Tuning an antibody against a phage protein

The target is a phage protein, or possibly one domain of it: MALTKINVEIFVEMYDCECCGAYDTVSVTDDKGNDWYYDGHFGGTNCPFPIKTYSIRETKKNARKWYRENGFDAKISVSDKRM

The starting antibody Fv is: VH: DVQLQESGPSLVKPSQTLSLTCSVTGDSSRRLSWSWIRKFPGNRLEYMGYVNYREETYYNPSLKSRISITRDTSKNQYYLDLNSVTTEDTATYYCANGNLEYWGQGTLVTVSA VL: DIVLTQSPATLSVTPGNSVSLSCRASQSVYSALHWYQQKSHESPRLLIKYATQSFSGIPSRFSGSGSGTDFTLSINSVETEDFGMYFCQQSYENPQTFGGGTKLEIK

Backbone model:
Amino acid sequence: MALTKINVEIFVEMYDCECCGAYDTVSVTDDKGNDWYYDGHFGGTNCPFPIKTYSIRETKKNARKWYRENGFDAKISVSDKRM
Amino acid sequence: DVQLQESGPSLVKPSQTLSLTCSVTGDSSRRLSWSWIRKFPGNRLEYMGYVNYREETYYNPSLKSRISITRDTSKNQYYLDLNSVTTEDTATYYCANGNLEYWGQGTLVTVSA
Amino acid sequence: DIVLTQSPATLSVTPGNSVSLSCRASQSVYSALHWYQQKSHESPRLLIKYATQSFSGIPSRFSGSGSGTDFTLSINSVETEDFGMYFCQQSYENPQTFGGGTKLEIK
């Protein structure tokens, strides 16, 4: 059965808090209106697949697996703005 | 956590434009998408559409000629305009994030002459 | 559009007993089926996302099962605070759609 195509964007940023240090945030959006986040400062996430900020490759792999299990062939683009 | 609040008129006359504002506080994530949903009398829920952080939109085809969803990221506000309303547009209107995890309190809009 | 049919329309239960609510999709939505509770004068509250995943802060007595076209929300040992409306919602295909709801009421 052919899977439905879906475009997915993963956006990674580092936020530098003077009192609490640097932490990563990740946003995941797709063209079905889903939006998920990972907040390294508060430890919160609503993303249904694992986000590994130390490995964008592994994160993309986890995303494709989850989307495939839910009927989608995901085209993933990543914007990593951590410097 | 995220808190959403709808605001706007509670009474709109037929043929006019229904305009609502969603104000978001408690979470400054600018990457989230924001959706509008309405609940008709009789407990029927209808997904209206969303706007994402790039200002790209999706509109339910049942509404696409009448609906506009926009955003002002600097104010963390999101707007619904529904043109040419009729009494059939009487409903409680909710804003929510794109995953429908966080919902506003809802605002009842009555369309009546 | 994908039609979600919820049954029963009304479910009467004595607190302490367990219940199951049904949601059937007109075509496969895979696991993209979510459950909400809405009490009088409140906004919808997400209970279960993606068929089986409990949302943050939701009591463990709520659980979801199913995939494809047939889905169930189970409430183990119903409490008085659980009475109200329950809706399923699919996010597999736009427009997203909701079921007609099941009213859970005290017997």

All structures and binding effects here are predicted by computer, not measured in a lab.

The first mutant is H:p.Leu32Lys/L:p.Asn94Pro (H: and L: mark the heavy and light chains, each numbered sequentially; target residues have no prefix). It is predicted to impair binding. Originally, H:Leu32 in CDR-H1 rests against Asp35, while L:Asn94 in CDR-L3 grazes Asp31 and Lys32. The mutant has no reliable modelled placement, and either the new charge or the rigid proline could be responsible. The starting antibody remains the working design.

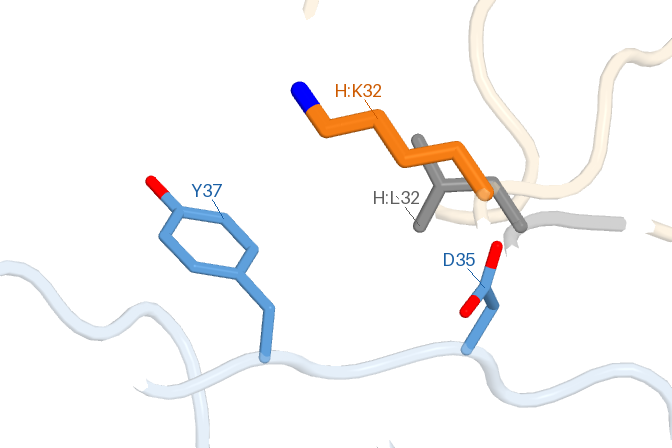
H:p.Leu32Lys near Asp35 and Tyr37, with the old side chain in gray, the new one in orange and target residues in blue. Only one of the repeated predictions is pictured each time, with dashes for its possible hydrogen bonds; only those that persist from model to model count as bonds in the text.

L:p.Tyr92Phe, in CDR-L3, is predicted to improve binding. The tyrosine lies against Phe72. Phenylalanine keeps that contact, adds Gly71 and hydrogen-bonds through its backbone to Lys32. Across the interface, H:Arg30 gains a backbone hydrogen bond to Ser27, and H:Tyr53 settles against Glu9. Losing the hydroxyl may let the ring sit better beside its nonpolar partner. The swap joins the working design.

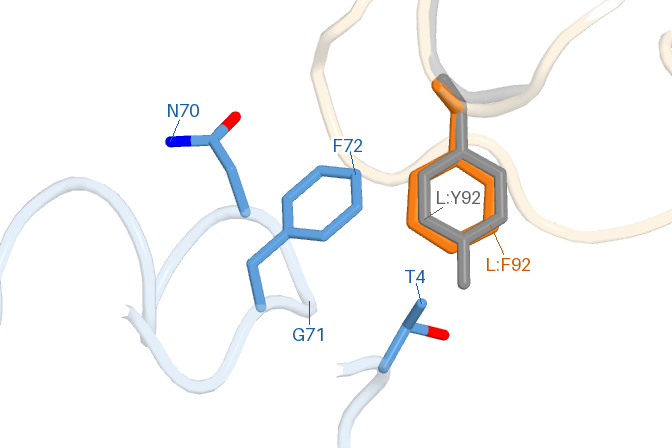
L:p.Tyr92Phe with Asn70, Gly71 and Phe72.

H:p.Arg30Tyr, in CDR-H1, is predicted to be neutral. Both residues touch Thr25 and make the backbone bond to Ser27, but tyrosine trades a salt bridge with Asp39 for packing against Tyr37. Nearby, H:Arg31 gains a salt bridge with Asp35 as H:Leu32 loses its packing there. The gains and losses seem to cancel, and arginine stays.

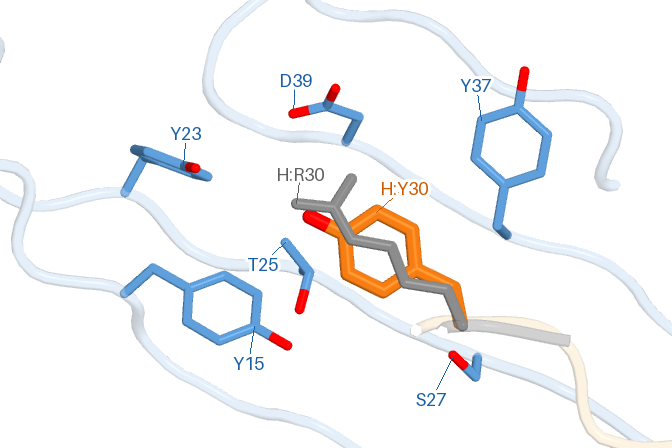
H:p.Arg30Tyr with Thr25, Ser27, Tyr37 and Asp39.

With L:p.Glu93Tyr, the antibody is expected to be a much weaker binder. This CDR-L3 glutamate only brushes Lys32, and the mutant cannot be placed with confidence. So light a contact does not explain the drop, though the loop may lack room for a ring. The swap is discarded.

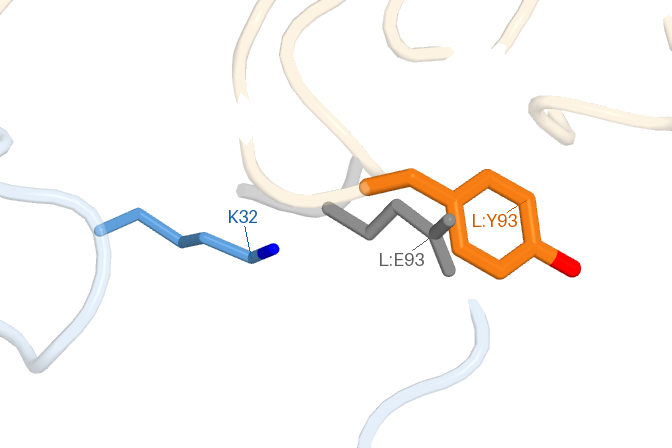
L:p.Glu93Tyr beside Lys32.

H:p.Tyr50Phe, in CDR-H2, ranks better. Tyrosine hydrogen-bonds to the backbone of Asp31 and leans on Lys32 and Gly33. Phenylalanine keeps only the packing, and H:Arg30 also loses its salt bridge with Asp39. The contacts offer no clear reason for the gain; perhaps the hydroxyl's bond does not repay the cost of shedding water. The working design takes the phenylalanine.

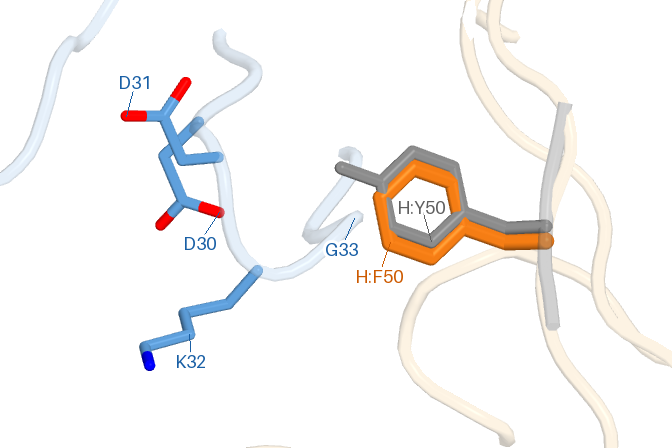
H:p.Tyr50Phe with Asp31, Lys32 and Gly33.

L:p.Tyr30Glu, in CDR-L1, is predicted to be strongly deleterious. The tyrosine covers Asn70 and Gly71, where a target helix runs into a loop, and with glutamate no dependable complex emerges. Glycine leaves its backbone exposed, a surface that probably suits a flat ring. Tyrosine is retained.

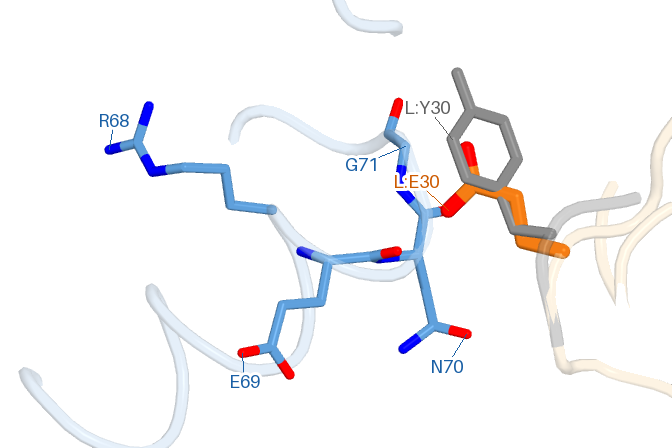
L:p.Tyr30Glu with Glu69, Asn70 and Gly71.

At the same position, L:p.Tyr30Thr also ranks far worse and is set aside. Again the packing on Asn70 and Gly71 gives way to an uncertain placement. Since threonine is uncharged, the likelier common cause is the missing ring.

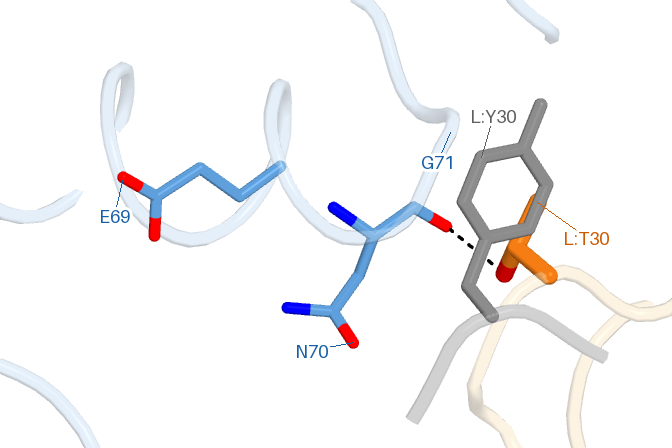
L:p.Tyr30Thr with Glu69, Asn70 and Gly71.

H:p.Leu32Asp is predicted to impair binding severely. In the working design, the leucine nestles against Phe11, Ser27, Thr29 and Asp35, with a backbone hydrogen bond to Asp35. Aspartate keeps just a glancing contact with Asp35. The loop's other contacts shift: H:Arg30 and H:Arg31 gain salt bridges with Glu13, and H:Arg31 moves from Asp35 and Tyr37 to Phe11, while the bond from H:Arg30 to Ser27 goes. A negative charge is probably unwelcome on a partly nonpolar patch beside another aspartate. The swap is not kept.

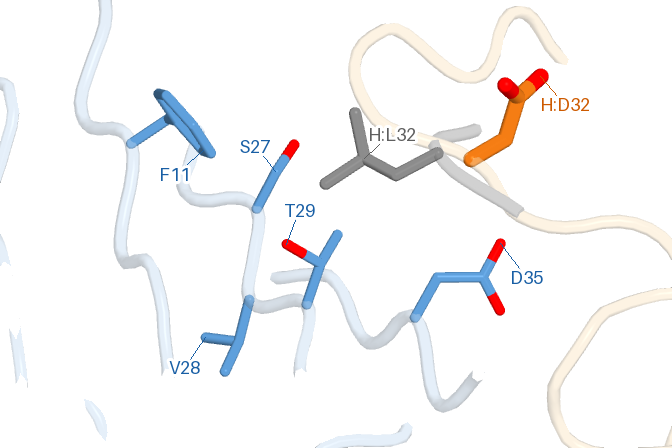
H:p.Leu32Asp with Phe11, Ser27, Thr29 and Asp35.

L:p.Glu93Gly is predicted to be beneficial. Where glutamate hardly meets Lys32, glycine hydrogen-bonds to it through the backbone, and neighboring L:Asn94 gains a hydrogen bond to it too. H:Arg30 recovers its Asp39 salt bridge but leaves Thr25 and Ser27. Together with the tyrosine result, this suggests that a small, flexible residue lets CDR-L3 close around Lys32. Glycine is carried forward.

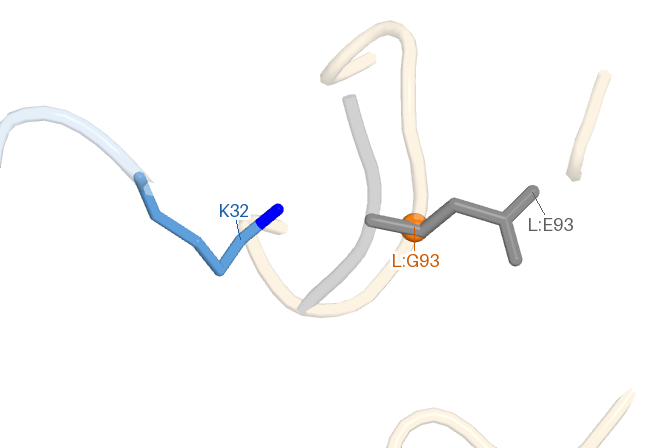
L:p.Glu93Gly beside Lys32.

L:p.Tyr50Arg, in CDR-L2, is expected to make a far weaker binder. The tyrosine packs against two tryptophans, Trp36 and Trp66, whereas the arginine mutant yields no trustworthy arrangement. Arginine can stack on tryptophan, but here a flexible, charged side chain appears to be a poor substitute for a ring. The working design keeps tyrosine.

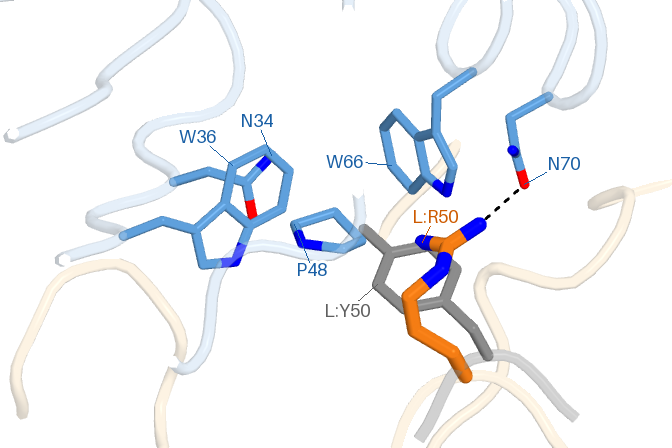
L:p.Tyr50Arg with Trp36, Pro48 and Trp66.

H:p.Arg54Lys, in CDR-H2, ranks about the same. Both side chains form a salt bridge with Glu9, so either positive group seems to serve. Arginine remains.

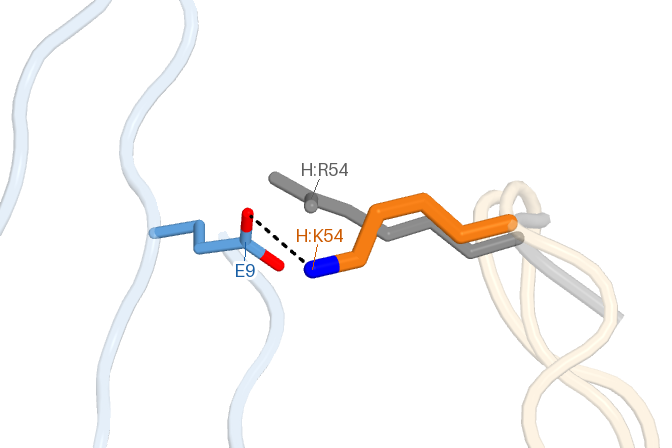
H:p.Arg54Lys beside Glu9.

L:p.Ser31Phe, in CDR-L1, is predicted to leave binding essentially unchanged. Serine skims Asn70 and phenylalanine packs against it, but a ring on this polar side chain apparently adds little. The swap is not adopted.

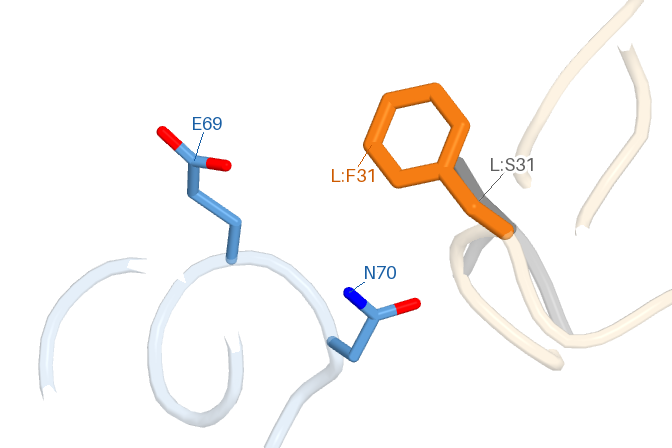
L:p.Ser31Phe with Glu69 and Asn70.

H:p.Gly98Asp, in CDR-H3, ranks far worse. The glycine makes faint contact with Gly33, and the mutant's position on the target is uncertain. Aspartate may crowd the site, be repelled by nearby Asp35 or disfavor a backbone shape that glycine allows. Glycine stays.

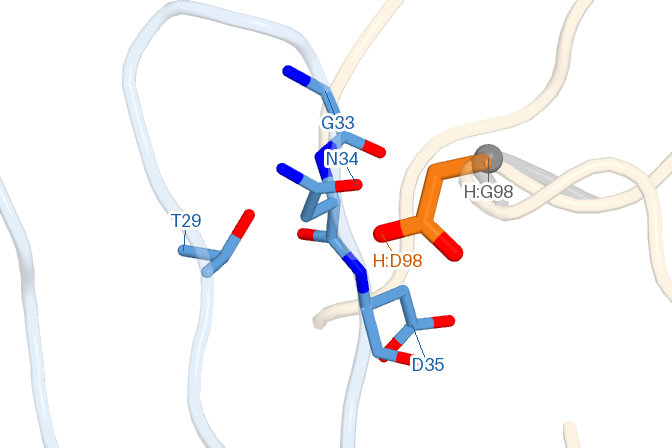
H:p.Gly98Asp laid onto the earlier design's pose, with Gly33, Asn34 and Asp35.

The double mutant H:p.Leu32Ala/L:p.Ala32Leu is predicted to improve binding. On the heavy chain, alanine gives up the packing on Phe11, Ser27 and Thr29 and the backbone bond to Asp35, which it now just grazes. H:Arg31 shifts from Asp35 and Tyr37 to Phe11 and a salt bridge with Glu13, while H:Arg30 loses Asp39. In CDR-L1, alanine scarcely reaches Asn70, but leucine packs against both Asn70 and Trp66, and L:Ser31 gains a backbone hydrogen bond to Asn70.

Filling space beside Trp66 is a plausible benefit, but neither swap is tested alone, so neither can take the credit. Alanine loses much the same contacts as aspartate at H:32, which suggests that the aspartate's trouble is its charge. Both swaps enter the working design.

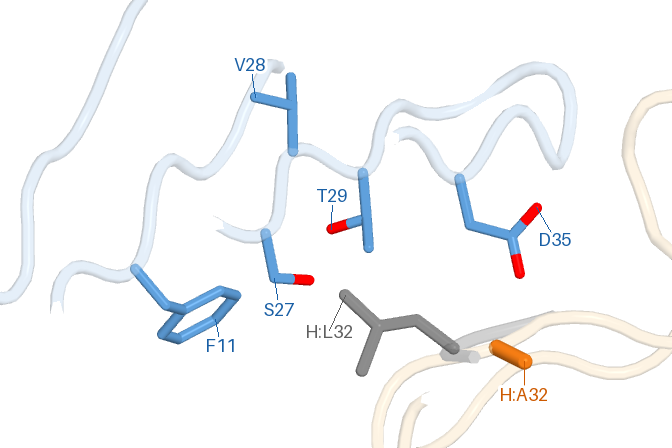
H:p.Leu32Ala with Phe11, Ser27, Thr29 and Asp35.

L:p.Ser31Leu is predicted to be neutral. Leucine makes the same backbone hydrogen bond to Asn70 as serine, and, as with phenylalanine, the side chain seems to matter little. Serine is kept.

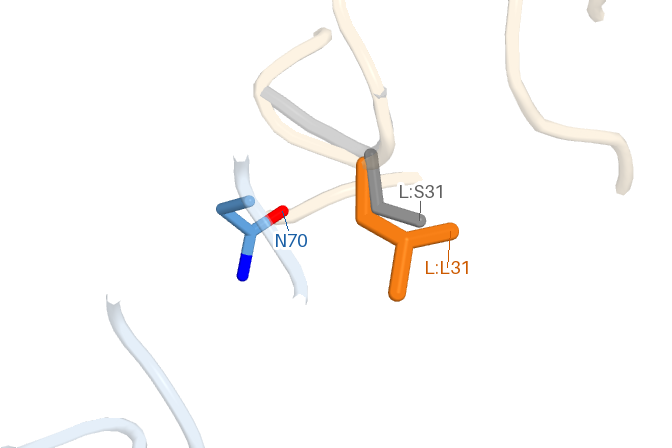
L:p.Ser31Leu beside Asn70.

The best design overall carries H:p.Leu32Ala/H:p.Tyr50Phe/L:p.Ala32Leu/L:p.Tyr92Phe/L:p.Glu93Gly. It is expected to be a much stronger binder than the starting antibody, and its interface is modelled with confidence.

Its sequence is: VH: DVQLQESGPSLVKPSQTLSLTCSVTGDSSRRASWSWIRKFPGNRLEYMGFVNYREETYYNPSLKSRISITRDTSKNQYYLDLNSVTTEDTATYYCANGNLEYWGQGTLVTVSA VL: DIVLTQSPATLSVTPGNSVSLSCRASQSVYSLLHWYQQKSHESPRLLIKYATQSFSGIPSRFSGSGSGTDFTLSINSVETEDFGMYFCQQSFGNPQTFGGGTKLEIK

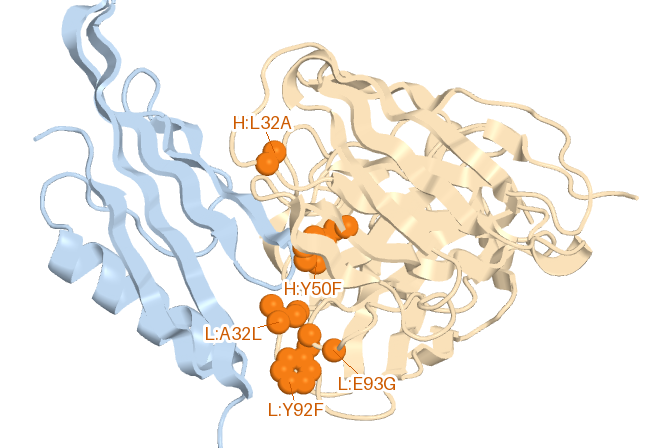
The whole final complex, with the target in pale blue, the antibody in pale orange and side chains that differ from the start as orange spheres.

Against this target, the predictions favor aromatic rings at four positions: tyrosine at L:30 over Asn70 and Gly71, tyrosine at L:50 by Trp36 and Trp66, and phenylalanine rather than tyrosine at L:92 by Phe72 and at H:50 by Lys32 and Gly33. They also favor leucine at L:32, against Trp66, when paired with alanine at H:32. Glycine suits L:93, where CDR-L3 gathers hydrogen bonds around Lys32, and H:98, next to Gly33.

The modelled polar contacts pair arginine or lysine at H:54 with Glu9, and H:Arg31 with Glu13. H:Tyr53 hydrogen-bonds to Glu9, H:Ser33 and H:Asn99 to Asp35, and H:Glu101 to Asn46, though these residues, like H:Arg31, go untested. H:30 and L:31 tolerate the alternatives tried. The predictions disfavor aspartate at H:32 or H:98, a bulky ring at L:93, and giving up the ring at L:30 or L:50.